# Mutating a minibinder against an actinomycete HEAT repeat protein

The starting design is a 65-residue minibinder that lays a three-stranded sheet across the helices of its target, a HEAT repeat protein from Actinomycetes.

Target sequence: MGSESVAVREVIANFAQWSADRRFSALRSLVPEDDDGPLLASFLLAVAADVSEDDLVRIEAVRVFEILQIDDDSLAERCRTALIHLARTDDDWDVRNAAGCAVFDLPGAERELETMRSMIAAEQEGFVRENVGAALDMFLRRRDSAWGVSDK

Starting design: MSEEPPRMKVIFDFDLNSPEWEESLEEFLDTLEELKENADIVIVKELIDYARKYIRYIIVWREKQ

The two are predicted to dock like this:
Amino acid sequence: MGSESVAVREVIANFAQWSADRRFSALRSLVPEDDDGPLLASFLLAVAADVSEDDLVRIEAVRVFEILQIDDDSLAERCRTALIHLARTDDDWDVRNAAGCAVFDLPGAERELETMRSMIAAEQEGFVRENVGAALDMFLRRRDSAWGVSDK
Amino acid sequence: MSEEPPRMKVIFDFDLNSPEWEESLEEFLDTLEELKENADIVIVKELIDYARKYIRYIIVWREKQ
Repeated sequence: MGSESVAVREVIANFAQWSADRRFSALRSLVPEDDDGPLLASFLLAVAADVSEDDLVRIEAVRVFEILQIDDDSLAERCRTALIHLARTDDDWDVRNAAGCAVFDLPGAERELETMRSMIAAEQEGFVRENVGAALDMFLRRRDSAWGVSDK
Repeated sequence: MSEEPPRMKVIFDFDLNSPEWEESLEEFLDTLEELKENADIVIVKELIDYARKYIRYIIVWREKQ
């Protein structure tokens, strides 16, 4: 269990016992520290992929990646792959939308550009196609103007 | 080398279809200004979700020692 915070471990340990409302609130209240990434990423992906879970809870699990630091390249690749899979295949358009946008918060997202373009082109829900497309456009503008390297 | 205080987080969601989102934006700006003076800001994240017509702001911060 590395150096993960006590609050993160408590959420992971008790999550399944809680109501959907409490699971949502716990995810929304998470404040990951720099070293919480490895344990928390695995947990969040499991929640996001669980089709029996409340859709708002799944979406909130995906949203935590917006503030999660992932330093390991292999872990970042696994997270990108899992989120792209959800974005391509989940029956819930809200889940596809959240997962597609979250890819751009992960280190190495530039390696997925062609995959993301293909996914966006194939997306049947116009709102999702437009929103994830906008996220791609913003990512490209950020990359081109700042020459930034994702440190997640 | 002091131990850093734990990170804190607050989230503001704005429904762009609601006529009252500007008041919520003012609340976000007031909170951000207060935190800039009294805390160490770690992350300020903006997400615009055109499909749902909302904006989310996340502030992650630490208390000053």

At one end of the sheet, binder Arg7, Lys9 and Arg62 meet a target loop carrying the acidic Glu33 and Asp34. In the middle, binder Ile43, Ile58 and Val60 gather around target Ile67. At the other end, the binder loop from Tyr50 to Arg52 rests against target Trp93, Phe127 and Asn131.

All structures and effects on binding described here are computed predictions, not laboratory measurements. Each round mutates the incumbent, the best design so far.

## Round 1: R7M

Binder Arg7, which forms a salt bridge with target Asp34 and hydrogen-bonds to the backbone of target Pro32, becomes methionine. Predicted affinity decreases relative to the incumbent. The variant cannot be placed reliably on the target, plausibly because a neutral side chain supplies neither interaction.

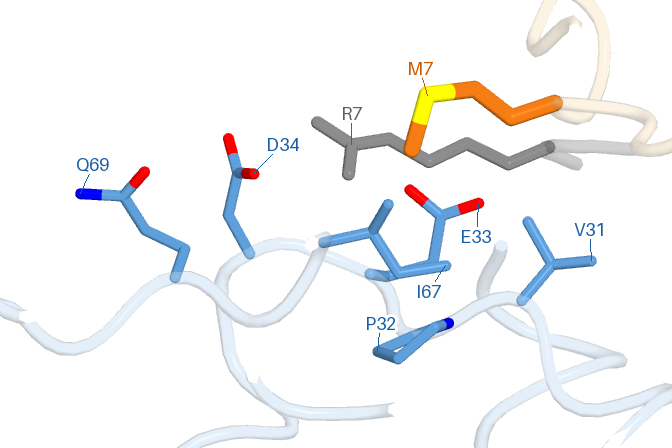
R7M near target Pro32, Glu33 and Asp34, with the old side chain gray, the new one orange and target residues blue. The close-ups each come from a single predicted structure, whose polar contacts are dashed; the discussion ignores those that don't recur across predictions.

## Round 2: I58L

Binder Ile58, on the third strand against target Glu66 and Ile67, becomes leucine. With I58L in place, the binder is predicted to underperform the incumbent. Its position on the target is uncertain. Leucine branches farther from the backbone, which may suit this strand less well.

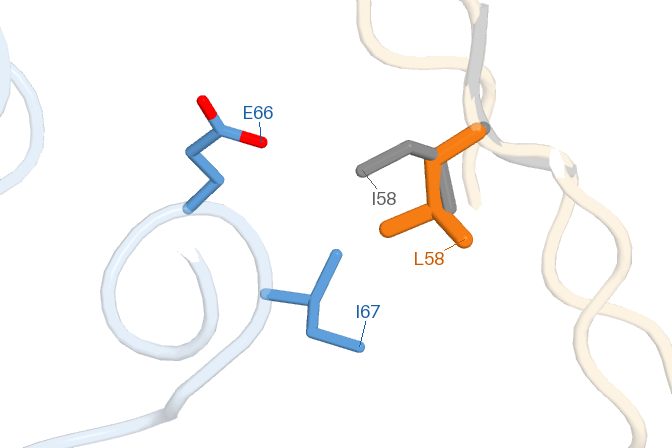
I58L beside target Glu66 and Ile67.

## Round 3: A51Y

Binder Ala51, a loop residue touching target Phe127 and Asn131, becomes tyrosine. Against the incumbent, modelled binding is roughly equivalent, and the mutation is not kept. The ring lies against target Trp93 and Phe127, and binder Arg52 is no longer near the like-charged target Arg63, but the rearrangement apparently brings no net benefit.

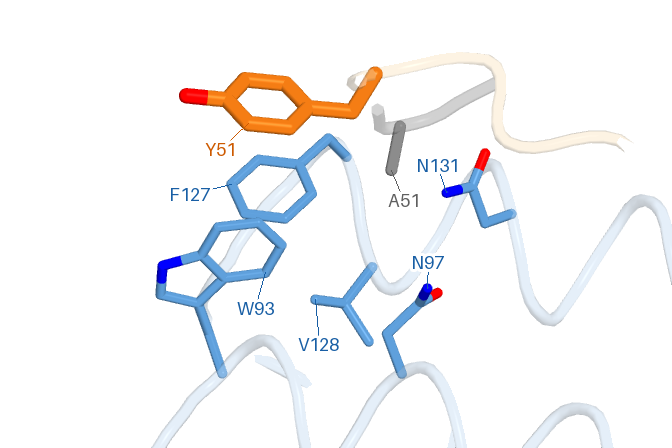
A51Y among target Trp93, Phe127 and Asn131.

## Round 4: K9A

Alanine replaces binder Lys9, a first-strand residue that hydrogen-bonds to the target backbone at Arg28 and Leu30 and leans on target Val31 and Ile67. Of the two designs, the better predicted binder is the incumbent. No dependable binding mode emerges, probably because a methyl group cannot replace lysine's reach or its hydrogen bonds.

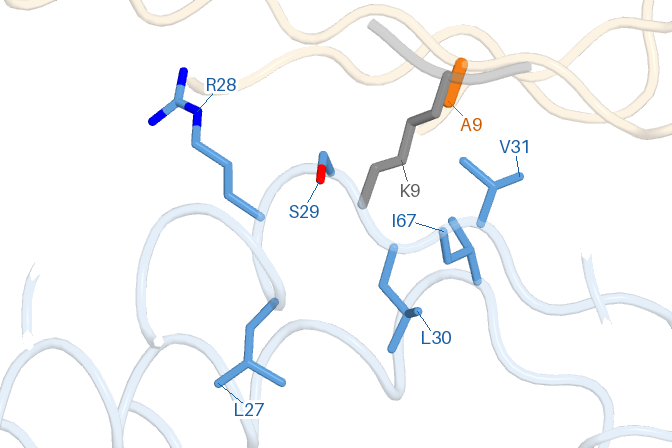
K9A facing target Arg28, Leu30, Val31 and Ile67.

## Round 5: K9R and V60L

Binder Lys9, bonded to the target backbone, becomes arginine, while Val60, on the third strand against target Ile67, becomes leucine. Computed affinity falls below the incumbent's, and the variant has no well-defined placement. Both mutations preserve chemistry but add bulk, so crowding by either could be responsible.

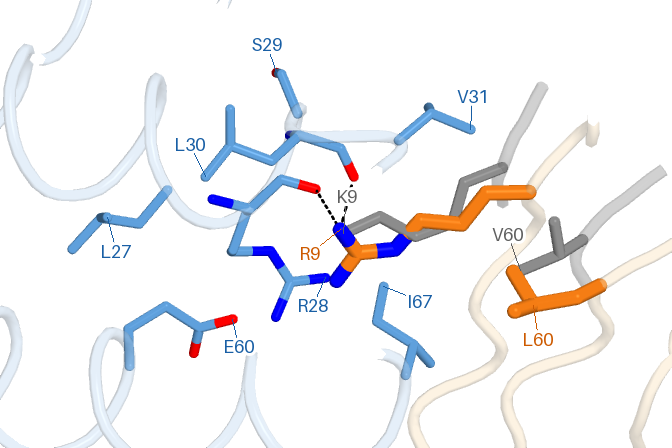
K9R and V60L near target Arg28, Leu30, Val31 and Ile67.

## Round 6: R7Y and A51M

Tyrosine replaces binder Arg7 at the target's acidic loop, and methionine replaces Ala51 beside target Phe127 and Asn131. With both in place, the binder is expected to underperform the incumbent. Its contacts cannot be assigned reliably. Losing arginine's charge would fit round 1, though the methionine may also contribute.

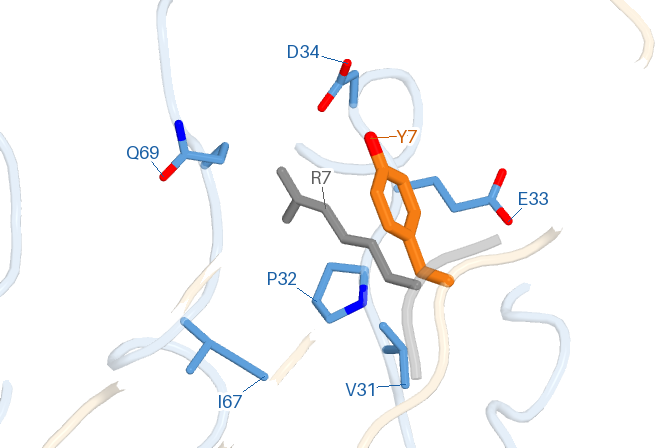
R7Y near target Pro32, Glu33 and Asp34.

## Round 7: L47F

Binder Leu47, on the second strand and only grazing target Glu66, becomes phenylalanine. Compared with the incumbent, predicted binding is far stronger, and L47F is carried forward.

The ring packs against target Arg63 and Cys101, while binder Arg52 no longer sits close to that arginine. Phenylalanine probably fills space that leucine leaves open. Its flat face suits an arginine side chain, and cysteine offers a largely nonpolar neighbour.

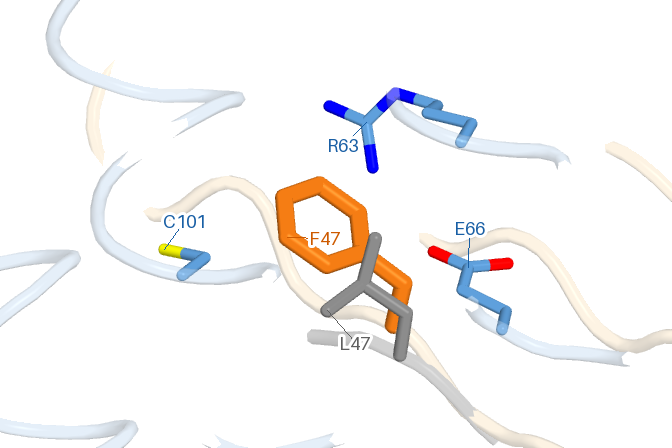
L47F among target Arg63, Glu66 and Cys101.

## Round 8: A51G and I58T

Binder Ala51, now resting on target Phe127, becomes glycine, and Ile58, on target Ile67, becomes threonine. Between variant and incumbent, the better predicted binder is the variant, so both mutations are kept.

Gly51 only skims target Phe127 and Asn131, Thr58 only skims target Glu66 and Ile67, and binder Arg7 loses its packing against target Asp34. These contacts do not explain the gain. Glycine may relax the loop, and threonine retains the branching near the backbone that leucine lacks, but neither is tested alone.

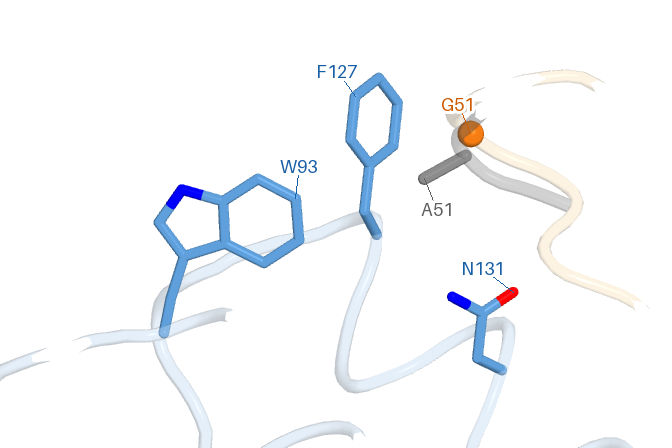
A51G beside target Trp93, Phe127 and Asn131.

## Round 9: I48R and D49A

On the binder's second strand, Ile48 becomes arginine and Asp49 becomes alanine. The isoleucine brushes target Asn131, and the aspartate hydrogen-bonds to it. Predicted affinity drops far below the incumbent's.

The binder shifts, putting Arg48 against target Trp93 and Ala49 against target Leu56. Binder Ile43 trades target Ile67 for Glu66, and binder Phe47 leaves target Cys101. The new contacts apparently cannot repay the disturbed central packing.

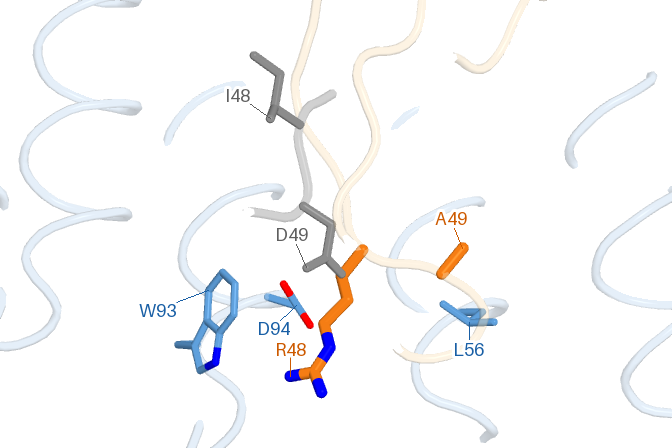
I48R and D49A with target Leu56, Trp93 and Asp94.

## Round 10: I11P and F47L

Binder Ile11, on the first strand against target Arg28, becomes proline, and Phe47, against target Arg63 and Cys101, reverts to leucine. With this pair in place, the binder is predicted to trail the incumbent by a wide margin. It has no reliable placement. The reversal removes a favourable ring, and proline, lacking a backbone NH, may also disrupt the sheet.

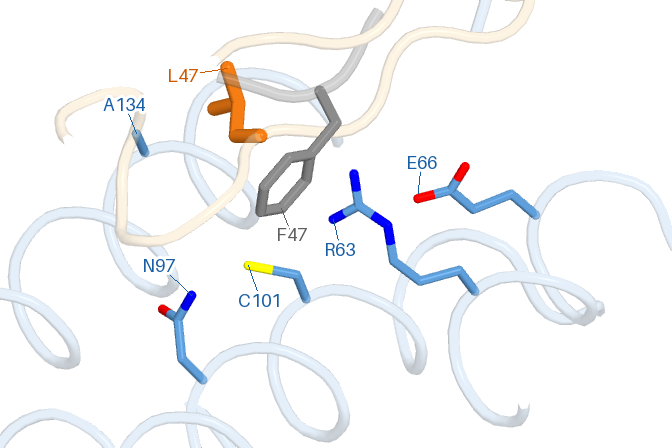
F47L near target Arg63, Glu66 and Cys101.

## Round 11: R7F and R56W

Binder Arg7, paired with target Asp34, becomes phenylalanine. Binder Arg56, which forms a salt bridge with target Glu60 near the target's Arg28 and Arg63, becomes tryptophan. Against the incumbent, computed binding is far weaker, and the complex is poorly defined. Lost salt bridges and added bulk probably outweigh any relief from charge repulsion.

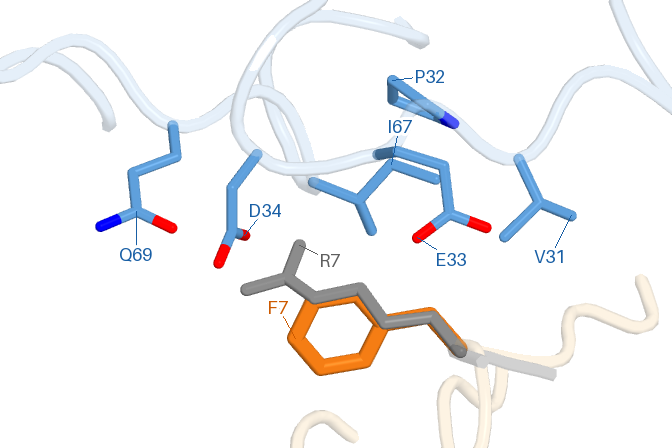
R7F beside target Pro32, Glu33 and Asp34.

## Round 12: R7E and R62F

Binder Arg7 and Arg62, both engaging target Glu33 and Asp34, become glutamate and phenylalanine respectively. Of the two designs, the incumbent is by far the better predicted binder. The variant finds no convincing position, probably because the acidic loop loses its positive partners and faces a negative one.

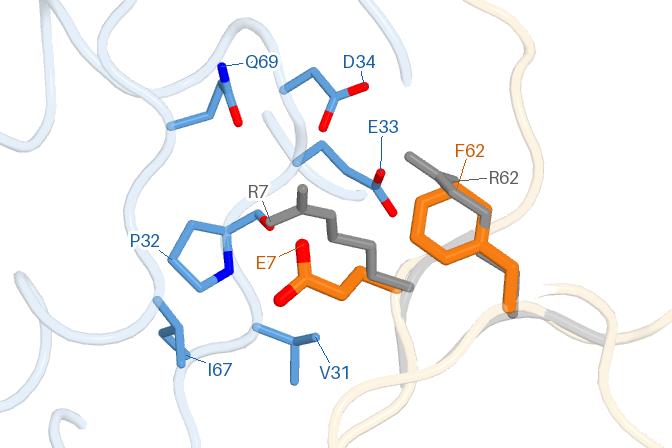
R7E and R62F near target Glu33, Asp34 and Gln69.

## Round 13: R7P and K9G

Proline replaces binder Arg7, whose backbone hydrogen-bonds to target Glu33, and glycine replaces Lys9, which holds the target backbone at Arg28 and Leu30. Expected affinity decreases sharply relative to the incumbent. No trustworthy arrangement results, consistent with losing both long, positive side chains at the target loop.

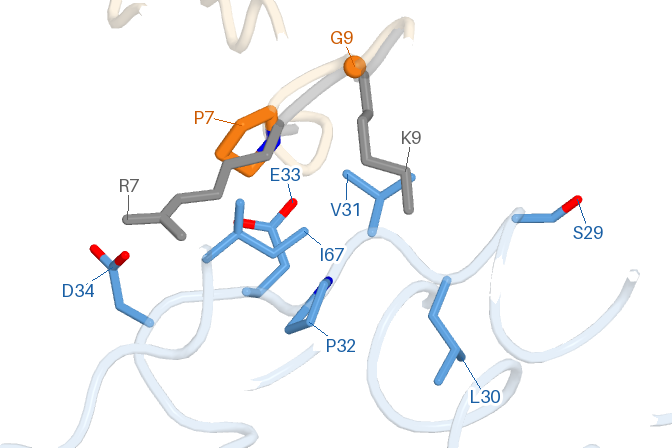
R7P and K9G along the target stretch from Ser29 to Asp34.

## Round 14: K9I and D49R

Binder Lys9, bonded to target Arg28 and Leu30, becomes isoleucine, and Asp49, bonded to target Asn131, becomes arginine. So mutated, the binder is predicted to fall far short of the incumbent.

It moves on the target, with Ile9 against target Ser29 and Val31 and Arg49 against target Leu56. Binder Phe47 loses target Arg63, and binder Ile43 loses target Ile67. Both variants that replace Asp49 shift, hinting that it helps position the sheet, although neither isolates it.

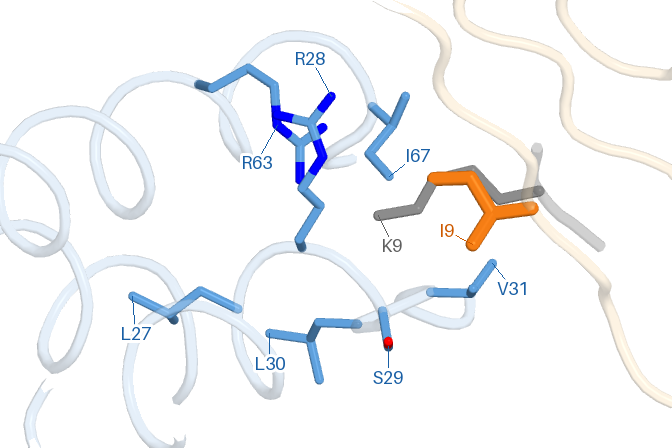
K9I among target Arg28, Ser29, Leu30 and Val31.

## Round 15: E4K and F14I

Binder Glu4, a loop residue near the like-charged target Asp34, becomes lysine. Binder Phe14, with no consistent target contact, becomes isoleucine. Relative to the incumbent, modelled binding is stronger, and both mutations are carried forward.

Lys4 forms a salt bridge with target Asp34, and binder Arg7 gains a hydrogen bond to target Gln69. Ile14 stays out of the interface. Turning repulsion into attraction is a plausible reason, but an indirect effect of F14I cannot be excluded.

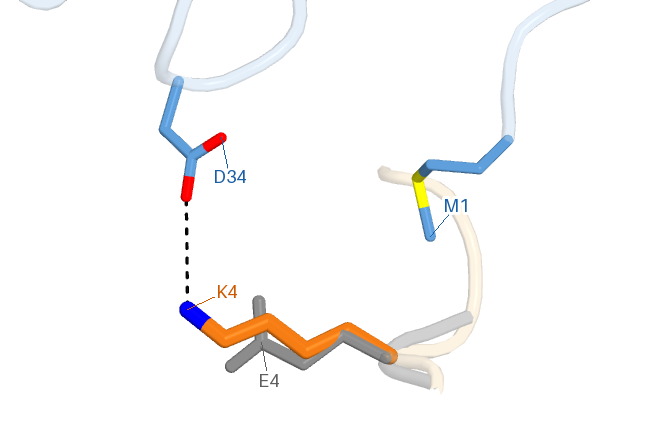
E4K with target Met1 and Asp34.

## Round 16: R7K and I48Y

Binder Arg7, now hydrogen-bonded to target Gln69 and the target backbone at Pro32 and Ile67, becomes lysine. Binder Ile48, grazing target Asn131, becomes tyrosine. Of variant and incumbent, the incumbent is predicted to bind better.

Lys7 pairs with target Asp34 but lacks those hydrogen bonds, while Tyr48 remains peripheral. This suggests that arginine's branched, bond-donating tip matters beyond its charge, though the tyrosine may share the cost.

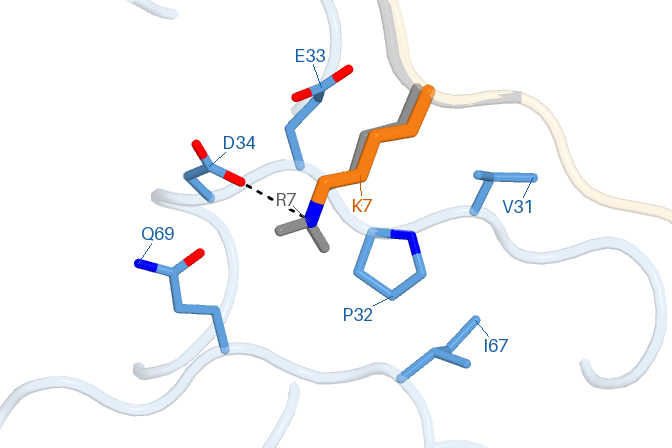
R7K among target Pro32, Asp34, Ile67 and Gln69.

## Round 17: R62G

Binder Arg62, which forms salt bridges from the third strand to target Glu33 and Asp34, becomes glycine. Predicted affinity is greatly decreased relative to the incumbent.

Gly62 makes no lasting contact, and binder Lys4, Arg7 and Ile43 lose their links to target Asp34, Gln69 and Ile67 respectively. Arg62 therefore seems to steady this whole end of the interface.

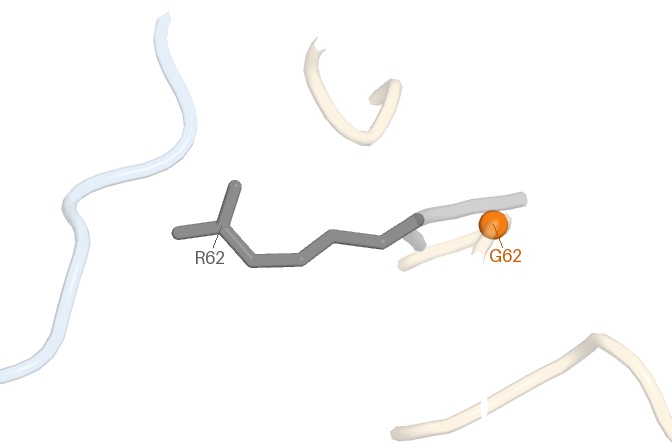
R62G on the binder, with no target residue near enough to be drawn.

## Round 18: K45R

Binder Lys45, on the second strand, lies along target Glu66 and pairs with target Asp105. With arginine in its place, the binder is expected to underperform the incumbent. Arg45 keeps both interactions and adds a hydrogen bond to the backbone of target Glu66, so the contacts do not account for the loss.

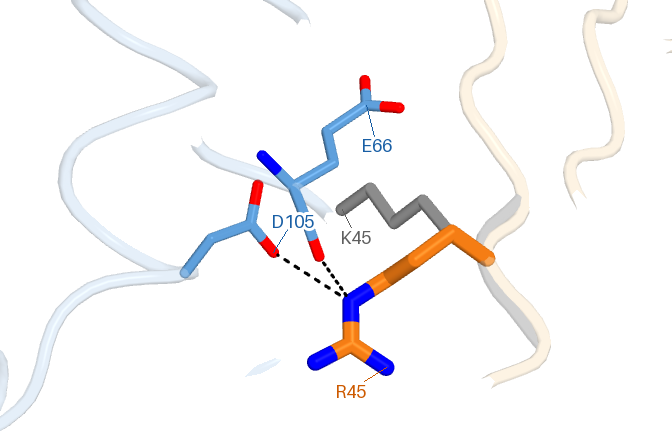
K45R with target Glu66 and Asp105.

## Round 19: M8K and D40N

Binder Met8, in glancing contact with target Val31, becomes lysine, and Asp40, which has no regular target partner, becomes asparagine. Against the incumbent, predicted binding is far weaker.

Neither new residue gains a contact, while binder Arg7 loses its bond to target Gln69 and binder Arg56 its packing against target Arg63. The cause is unclear, but may be an indirect change in the sheet.

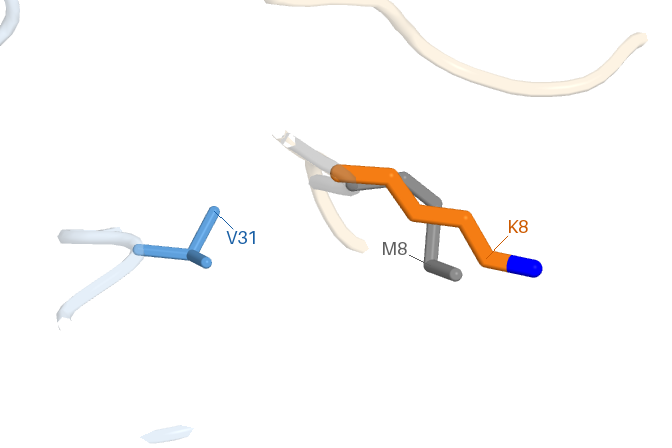
M8K beside target Val31.

## Final design: E4K, F14I, L47F, A51G and I58T

The best design overall is the incumbent from round 15. It is predicted to bind far better than the start, with a confidently modelled interface.

Final sequence: MSEKPPRMKVIFDIDLNSPEWEESLEEFLDTLEELKENADIVIVKEFIDYGRKYIRYTIVWREKQ

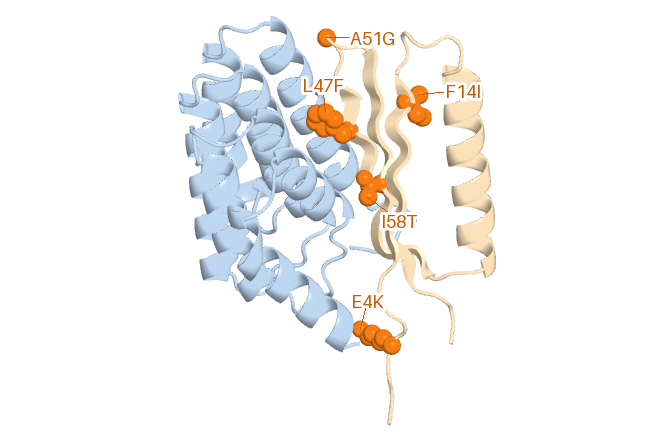
The whole final complex, with the target pale blue, the binder pale orange and side chains that differ from the start as orange spheres.

## What this target wants from a binder

The predictions favour positive side chains around the target's acidic loop. Binder Arg62 and Lys4 supply salt bridges, while Arg7 and Lys9 hydrogen-bond to the target backbone. Single mutations support Arg7, Lys9 and Arg62 directly, whereas Lys4 is tested only alongside Ile14.

In the centre, they favour an aromatic ring at binder position 47 against target Arg63 and Cys101, the clearest single gain. Compact nonpolar residues at binder positions 43 and 60 cover target Ile67, and lysine is preferred to arginine at position 45, facing target Asp105. Binder Asp13, Arg52 and Arg56 pair with target Arg28, Asp94 and Glu60, and binder Tyr50 lies on target Glu130, Asn131 and Ala134, though none of these is tested alone. Binder Gly51 and Thr58 are favoured as a pair.

The predictions argue against removing positive charge near the acidic loop and against leucine at binder position 58. Paired mutations also suggest avoiding proline in the first strand and leaving binder Met8, Asp40 and Asp49 alone. Even swaps between lysine and arginine call for care, since every variant containing one is predicted to bind more weakly.